# A nanobody against a DUF3368 protein, mutation by mutation

We begin with a nanobody that sits against helices and a neighbouring loop of its target, a DUF3368 domain-containing protein from an uncultured Methanobrevibacter species. Every structure and every verdict on binding here comes from computation, not experiment.

The target: MKLMDTSSLILFFEHIPEYEFIITFSETGEIMVITPQVEEEYYIKSDPSKFNENYNLEKIINNEIIIKKDSKINSLFENRYFFLGKGEKSIMSLALKYKEQSLDYYCVLDDKDARKIAFKLGLNVKGSIGLLLILKEKGLIEKPKELIEKIRQSEFRISDKILEEFNA

The starting nanobody: QVQLQESGGGLVQAGGSLRLSCAASGSTISGDILDWDRQAPGKQRELVATILTDGSTKYADSVKGRFTISRDNAKNTVYLQMNSLKPEDTAVYYCNALILPGYTTVLDYWGQGTQVTVSS

A model of the two together, with the target as the first chain:
């Protein structure tokens, strides 16, 4: 399971919407999950003028391509990690539950502080571009250099290591 | 490896001030998450203040407006300025650094702690 953060939704629906990668990723058999807190945060931060009528979060949830799951916020995020965003707290709380149950999961996190804390808690972590690497390795990205250049021109940050792996 | 050493604790009267220092050795701590925690007798350890990777600061509600976290990168040191101290601030204060060295592994370092006692 991939526990999706707001930054991933903005990347896929606003920065690179024409590729419809959420649908492609679902067709590979990957299970994508969001929390109600991530959904709320996405609509606060998103630009409605960039919404595609046929490819948007509402349609993706209604077609069960992304599964919405709620979870009780772990007390760690009320006490020690209170400064994290609501979406990040909800994802990591759900991940802690899945870890306790020995389920396969990844937190998809791009914020540096959130990633550090997730690693400290022993959670499995990927970045949003790491999801695109999965698709590239399956041969599901036609022009990967054009894709990465479009992402670079957006507000989305890419590490040099990920760029190097993507262009290999 | 990183070692953290707290100093500046002691006995102070209510309304007084103290400045805690946390000196790091073995590696620079700039760009990491840096925290001050405290633990009172019979209570759980709680976060007091943090510096995030972007340099922004966050505080527990119980200390907002009274405590200030800062760092001096040239001295590889983190500070906690504690003003308007109250008896309920009595605790052992711990420094913490959370470092991600470019891998998927995180390094979590704790100091040994310094006692702060606030008398009424």
């Amino acid at each position: 399971m991939k526990l999706m953060d707001t930054s991933s939704l903005i990347l896929f629906f606003e920065h690179i919407p024409e590729y419809e990668f959420i649908i492609t990723f679902s067709e590979t058999g990957e299970i994508m999950v969001i929390t109600p807190q991530v959904e709320e945060e996405y609509y606060i931060k998103s630009d409605p003028s960039k919404f595609n009528e046929n490819y948007n979060l509402e349609k993706i949830i209604n077609n069960e391509i992304i599964i919405k799951k709620d979870s009780k916020i772990n007390s760690l995020f009320e006490n020690r990690y209170f400064f994290l965003g609501k979406g990040e707290k909800s994802i990591m709380s759900l991940a802690l539950k899945y870890k306790e149950q020995s389920l396969d999961y990844y937190c998809v996190l791009d914020d540096k502080d959130a990633r550090k804390i997730a690693f400290k808690l022993g959670l499995n972590v990927k970045g949003s571009i790491g999801l695109l690497l999965i698709l590239k390795e399956k041969g599901l990205i036609e022009k990967p250099k054009e894709l990465i250049e479009k992402i670079r021109q957006s507000e989305f940050r890419i590490s040099d290591k990920i760029l190097e792996e993507f262009n290999a | 490896q990183v070692q953290l050493q707290e100093s500046g604790g002691g006995l102070v009267q209510a309304g007084g001030s103290l400045r805690l220092s946390c000196a790091a050795s073995g590696s620079t701590i700039s760009g990491d998450i840096l925290d001050w925690d405290r633990q009172a007798p019979g209570k759980q350890r709680e976060l007091v203040a943090t510096i995030l990777t972007d340099g922004s600061t966050k505080y527990a509600d119980s200390v907002k407006g009274r405590f200030t976290i800062s760092r001096d990168n040239a001295k590889n040191t983190v500070y906690l300025q504690m003003n308007s101290l109250k008896p309920e601030d009595t605790a052992v204060y711990y420094c913490n650094a959370l470092i991600l060295p470019g891998y998927t592994t995180v390094l979590d370092y704790w100091g040994q702690g310094t006692q702060v006692t606030v008398s009424s």

Residues are numbered sequentially along each chain, rather than by an antibody scheme.

Think of the site as two patches. On one, the target offers Arg80, Phe82 and Phe83. The binder's Asp35 and Asp37 form salt bridges to the arginine, while its Leu47, Thr50, Leu52 and Lys58 gather around the rings. The other is a helical stretch carrying the target's Asp113, Lys116, Ile117, Phe119 and Lys120, reached by all three binding loops, CDR1, CDR2 and CDR3.

## Along the target helix

Our first step is D108F. The binder's Asp108, in CDR3, lies against the target's Lys120 and forms a salt bridge with it.

The modelled interaction gets weaker, so we keep the starting design. The variant cannot be placed reliably, which leaves its contacts unknown. Phenylalanine cannot supply a negative charge, though, and losing that pairing is the likely cost.

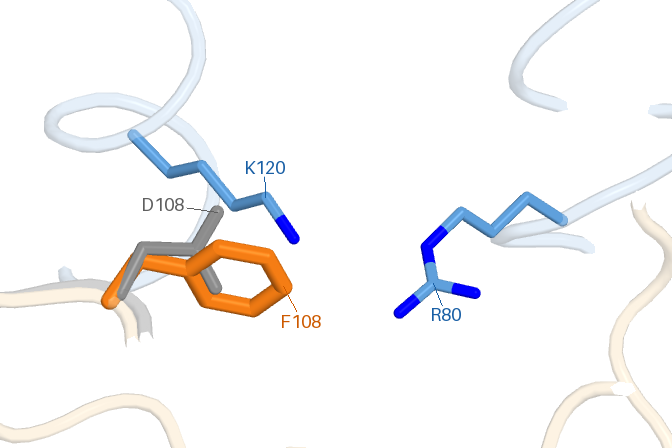
D108F laid onto the earlier pose, with the old side chain gray, the new one orange, and the target's Arg80 and Lys120 blue. The close-ups each come from a single predicted structure, whose polar contacts are dashed; the description keeps to bonds found in a majority of the models.

Next comes T53F+L98R. In CDR2, Thr53 hydrogen-bonds to the target's Asp113 and touches its Lys116. In CDR3, Leu98 rests on the target's Lys116, Ile117 and Lys120.

Again the modelled interaction is weaker, and we drop the pair. There is no dependable pose to inspect. Phenylalanine lacks threonine's hydroxyl, and arginine brings positive charge toward two lysines, so either could be responsible.

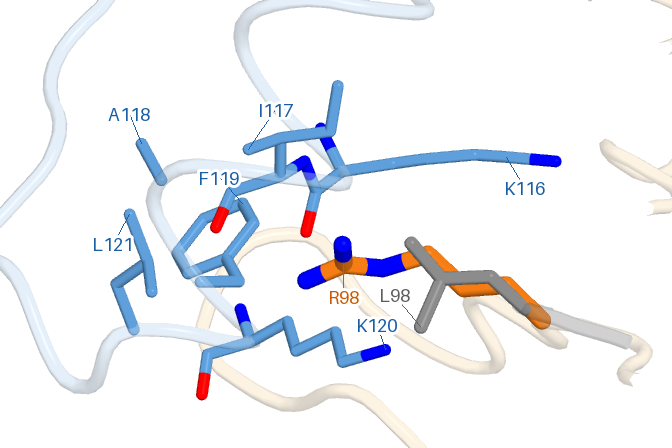
L98R laid onto the earlier pose, beside target residues Lys116 through Leu121.

## The rim of the interface

Now take Y59T. The binder's Tyr59, in CDR2, only grazes the target's Phe82.

The predicted strength is about the same, and Tyr59 stays. The variant's placement is uncertain, but the result suggests that this ring contributes little.

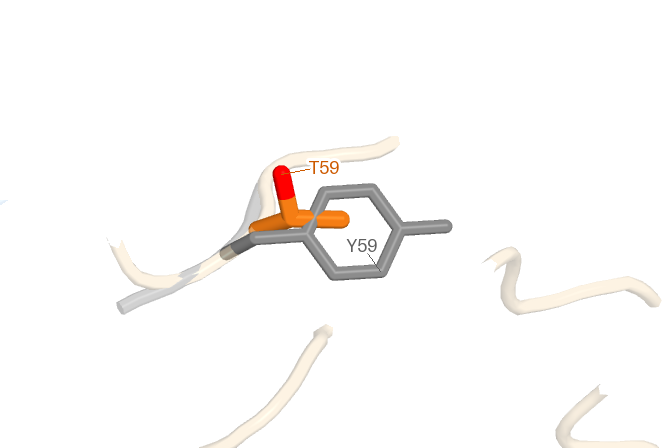
Y59T, with no target residue close enough to be drawn.

The next step, I99G, removes a CDR3 side chain. Ile99 makes only glancing contact with the target's Lys116.

The modelled interaction gets stronger, and this becomes the running best. Gly99 is just as peripheral, and the binder's Asp32 actually loses its salt bridge to that lysine, so the contacts don't explain the gain. Perhaps glycine's flexible backbone lets the loop settle more comfortably.

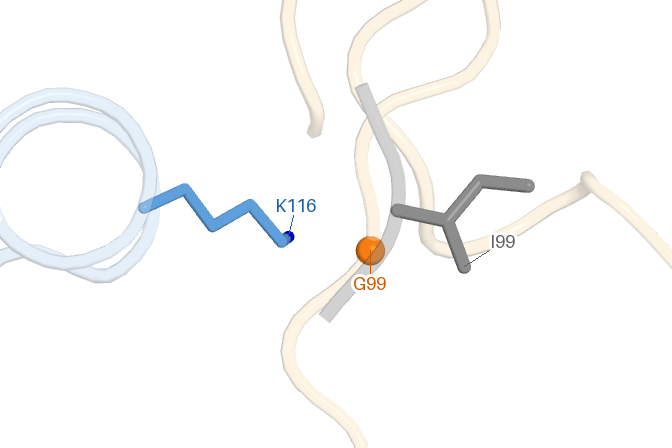
I99G beside the target's Lys116.

Further along CDR3, we come to Y103D+T104D. Tyr103 leans on the target's Ile162, and Thr104 on the target's Phe119.

The pair strengthens the modelled interaction, and we carry both forward. Asp103 gives up the isoleucine contact and makes a backbone hydrogen bond to the target's Arg115, while Asp104 stays against the phenylalanine. Negative charge plausibly suits a surface so rich in lysine and arginine, although we cannot divide the credit.

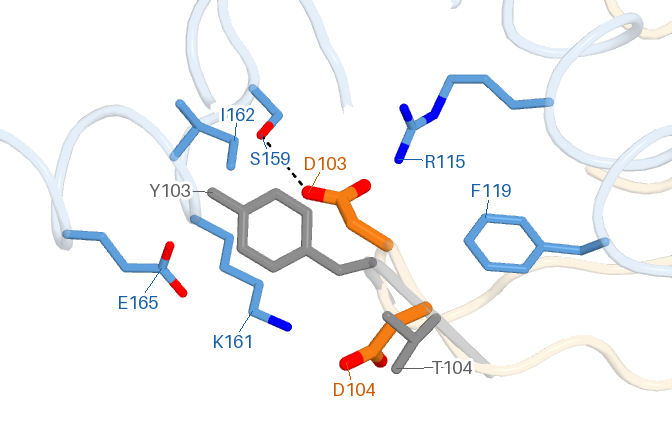
Y103D+T104D among target residues including Arg115, Phe119, Lys161 and Ile162.

## Between the helix and the aromatic patch

Consider I33L+K58Y. In CDR1, Ile33 nestles against the target's Asp113, Lys116 and Ile117. In CDR2, Lys58 lies along the target's Phe83.

The result is a stronger modelled interaction and a new running best. Tyr58 now meets both Phe82 and Phe83 of the target, whereas Leu33 keeps only the target's Ile117. The binder's Leu47 also loses the target's Arg80 and Phe83, and the binder's Thr53 leaves the target's Lys116. An aromatic ring against both phenylalanines may outweigh those losses, but this step doesn't isolate it.

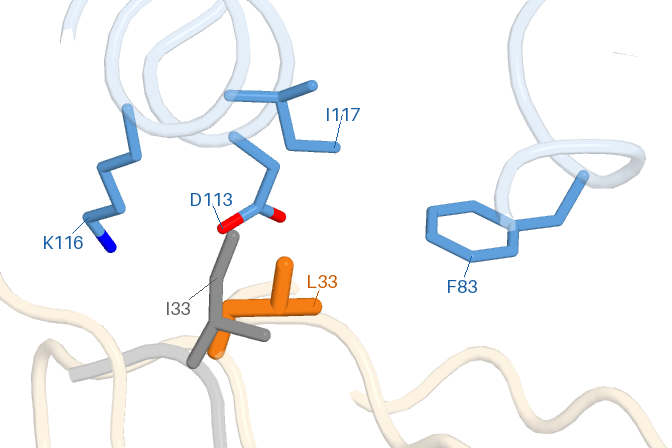
I33L with the target's Phe83, Asp113, Lys116 and Ile117.

From there we try L33R+D108W. The binder's Leu33 touches the target's Ile117, and the binder's Asp108 still pairs with the target's Lys120.

The modelled interaction becomes far weaker, and neither mutation is kept. No trustworthy pose emerges. As with D108F, an aromatic replaces the lysine's charged partner, and now an arginine also takes over a hydrophobic contact. Both could hurt.

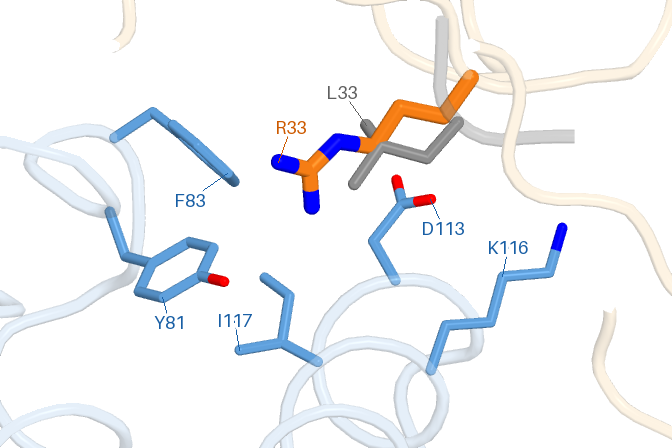
L33R with the target's Tyr81, Phe83, Asp113, Lys116 and Ile117.

Then comes L33I+P101T. Leu33, still on the target's Ile117, returns to isoleucine. Pro101, in CDR3, has no consistent contact with the target.

This time the modelled interaction is stronger, and both mutations join the running best. Ile33 regains the target's Asp113 and Lys116, while Thr101 finds no steady partner. Elsewhere, the binder's Leu47 returns to the target's Arg80, and the binder's Asp103 and Asp104 form salt bridges to the target's Lys161 and Arg115, respectively. Isoleucine's branching may fit better, or removing proline may let CDR3 bring its acids into reach, or both.

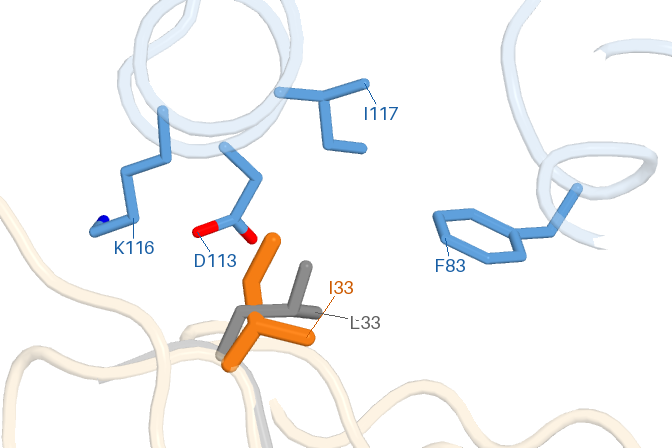
L33I with the target's Phe83, Asp113, Lys116 and Ile117.

## The CDR3 loop

What about G99I+V106W? Gly99 just brushes the target's Lys116, while the binder's Val106 sits against the target's Phe119 and Lys120.

We get a much weaker modelled interaction, and the running best stands. The variant has no reliable placement. It undoes the glycine mutation that helped on its own, and tryptophan may be too large for valine's space, but we cannot tell how much each matters.

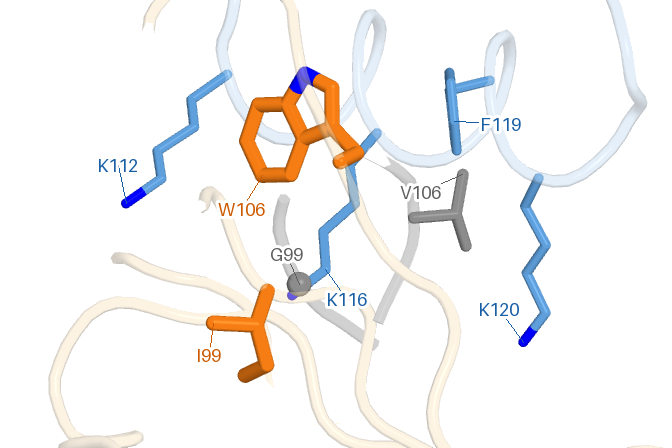
G99I+V106W with the target's Lys112, Lys116, Phe119 and Lys120.

Staying in the loop, we take D103P. Asp103 currently forms the salt bridge to the target's Lys161.

The modelled interaction weakens, so the aspartate stays. Pro103 only skims the target's Arg115, Phe119 and Lys161, and the binder's Asp104 loses its bridge to that arginine too. Proline removes a charge and restricts the backbone, which probably disturbs its neighbour as well.

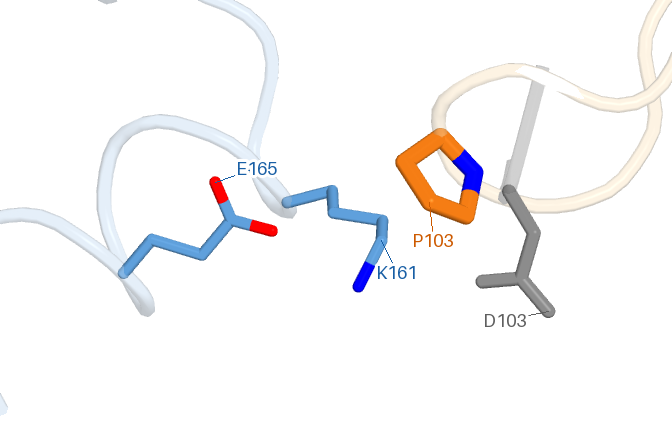
D103P near the target's Lys161 and Glu165.

## CDR2 and its neighbours

Over at the aromatic patch, the step is Y58L. The binder's Tyr58 contacts both Phe82 and Phe83 of the target.

The modelled interaction is far weaker, and we retain tyrosine. Leu58 reaches only the target's Phe83. The binder's Leu47 trades the target's Arg80 for that same ring, and the binder's Leu98 loses the target's Ile117. Because this mutation comes alone, we can pin the loss on position 58. Being hydrophobic is apparently not enough, and the broad, flat ring seems to matter.

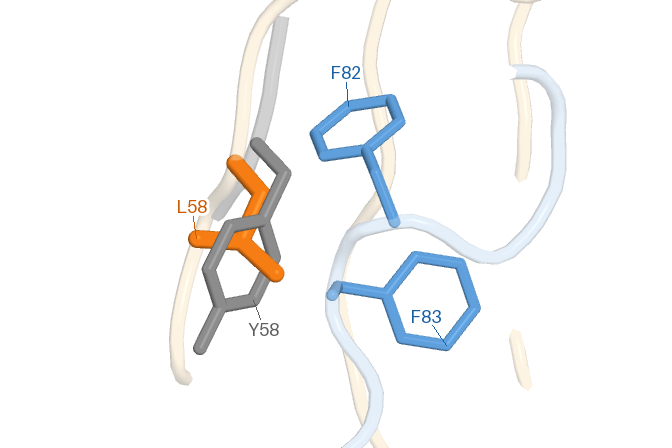
Y58L beside the target's Phe82 and Phe83.

Next is G31D+T53N. Gly31, in CDR1, makes a backbone hydrogen bond to the target's Lys116. The binder's Thr53 lies against the target's Asp113, hydrogen-bonding through both backbone and side chain.

The modelled interaction holds about level, and we adopt neither. Both backbone bonds survive, as bonds that need no particular side chain often do. Asp31 gains no salt bridge, and Asn53 loses threonine's other contacts. Either both changes matter little, or they offset each other.

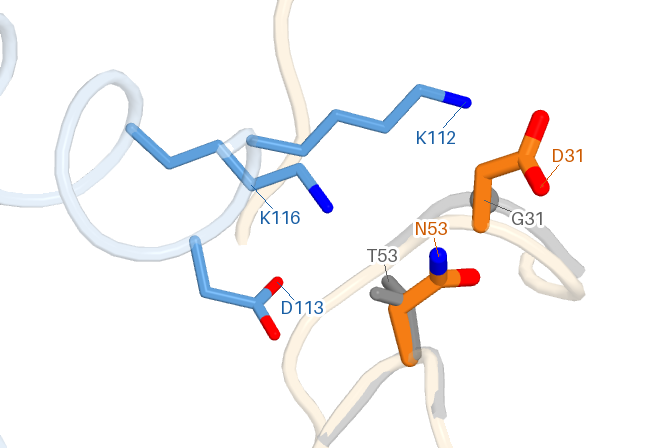
G31D+T53N with the target's Lys112, Asp113 and Lys116.

With Y59L we revisit the binder's Tyr59, still at the fringe of the target's Phe82.

Predicted strength is essentially unchanged, and the running best remains. Leu59 makes the same faint contact, although the binder's Leu47 slips off that phenylalanine. Together with Y59T, this suggests a tolerant position.

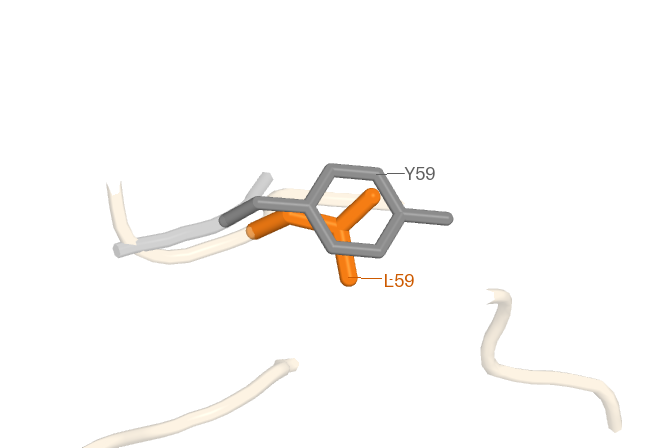
Y59L, with no target residue near enough to appear.

Now for T50D+L100D. Thr50, in CDR2, touches the target's Phe83. Leu100, in CDR3, lies across the target's Arg115, Lys116 and Phe119.

The modelled interaction weakens sharply, and the pair is discarded. The binder shifts its pose, with Asp50 hardly reaching the target's Arg80 and Phe83. New salt bridges do form, from Asp100 to the target's Arg115 and from the binder's Asp35 to the target's Lys120. But the binder's Leu47, Leu98 and Asp103 lose the target's Phe82, Ile117 and Lys161, respectively. The likely lesson is that even on a positive surface, added acids may not repay lost packing, though neither mutation is tested alone.

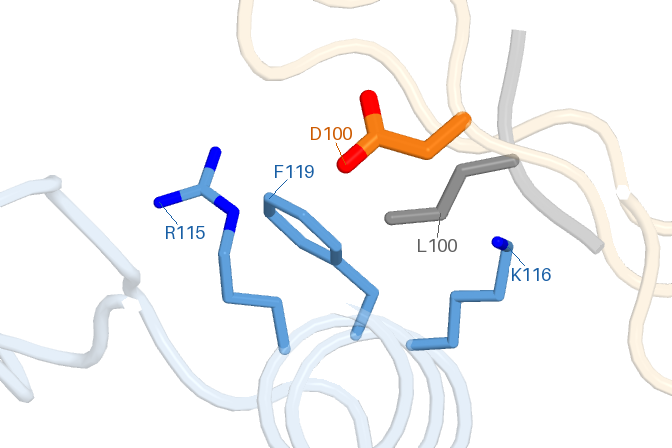
L100D with the target's Arg115, Lys116 and Phe119.

We turn to T53G, which removes the binder side chain that touches and hydrogen-bonds to the target's Asp113.

The modelled interaction stays about as strong, and Thr53 is kept. Gly53 scarcely meets that aspartate, and the binder's Asp54 now sits close to it, like charge beside like. These contacts would suggest a loss, so they don't explain the outcome. Threonine's bonds may be worth less than they appear.

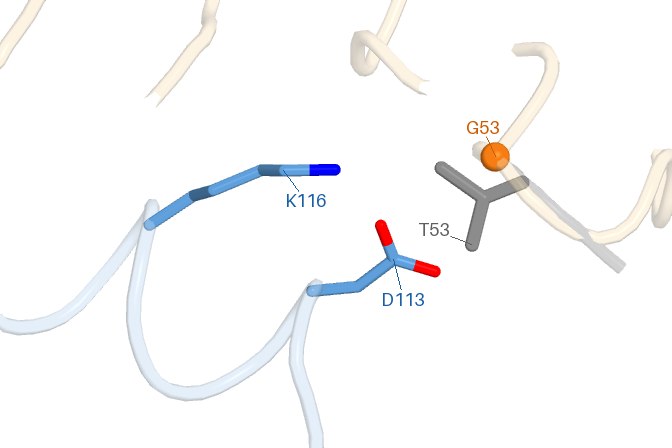
T53G beside the target's Asp113 and Lys116.

## The whole interface

The best design overall is the one reached at L33I+P101T. Relative to the start it carries K58Y+I99G+P101T+Y103D+T104D. Its modelled interaction is far stronger than the starting design's, and its interface is predicted with confidence.

Its sequence: QVQLQESGGGLVQAGGSLRLSCAASGSTISGDILDWDRQAPGKQRELVATILTDGSTYYADSVKGRFTISRDNAKNTVYLQMNSLKPEDTAVYYCNALGLTGDDTVLDYWGQGTQVTVSS

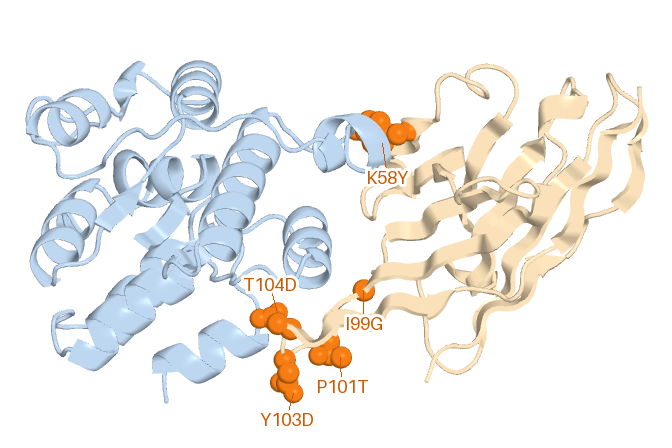
The final complex, with the target pale blue, the binder pale orange, and side chains that differ from the start as orange spheres.

So what does this target want? At its Phe82 and Phe83, the predictions favor tyrosine at binder position 58, supported by the binder's Leu47, Thr50 and Leu52. Along the target helix, they favor medium-sized hydrophobic side chains: the binder's Ile33, Leu98, Leu100 and Val106.

Around that packing, they favor acids that can reach a positive partner. The binder's Asp35 and Asp37 meet the target's Arg80, while the binder's Asp103, Asp104 and Asp108 meet the target's Lys161, Arg115 and Lys120, respectively. Glycine is preferred to isoleucine at binder position 99, position 59 looks forgiving, and position 53 tolerates glycine.

The predictions disfavor leucine at binder position 58, proline at 103 and an aromatic at 108. With less certainty, because those mutations come in pairs, they also warn against charges at the packing positions 33, 50, 98 and 100, and against bulky rings at 53 and 106.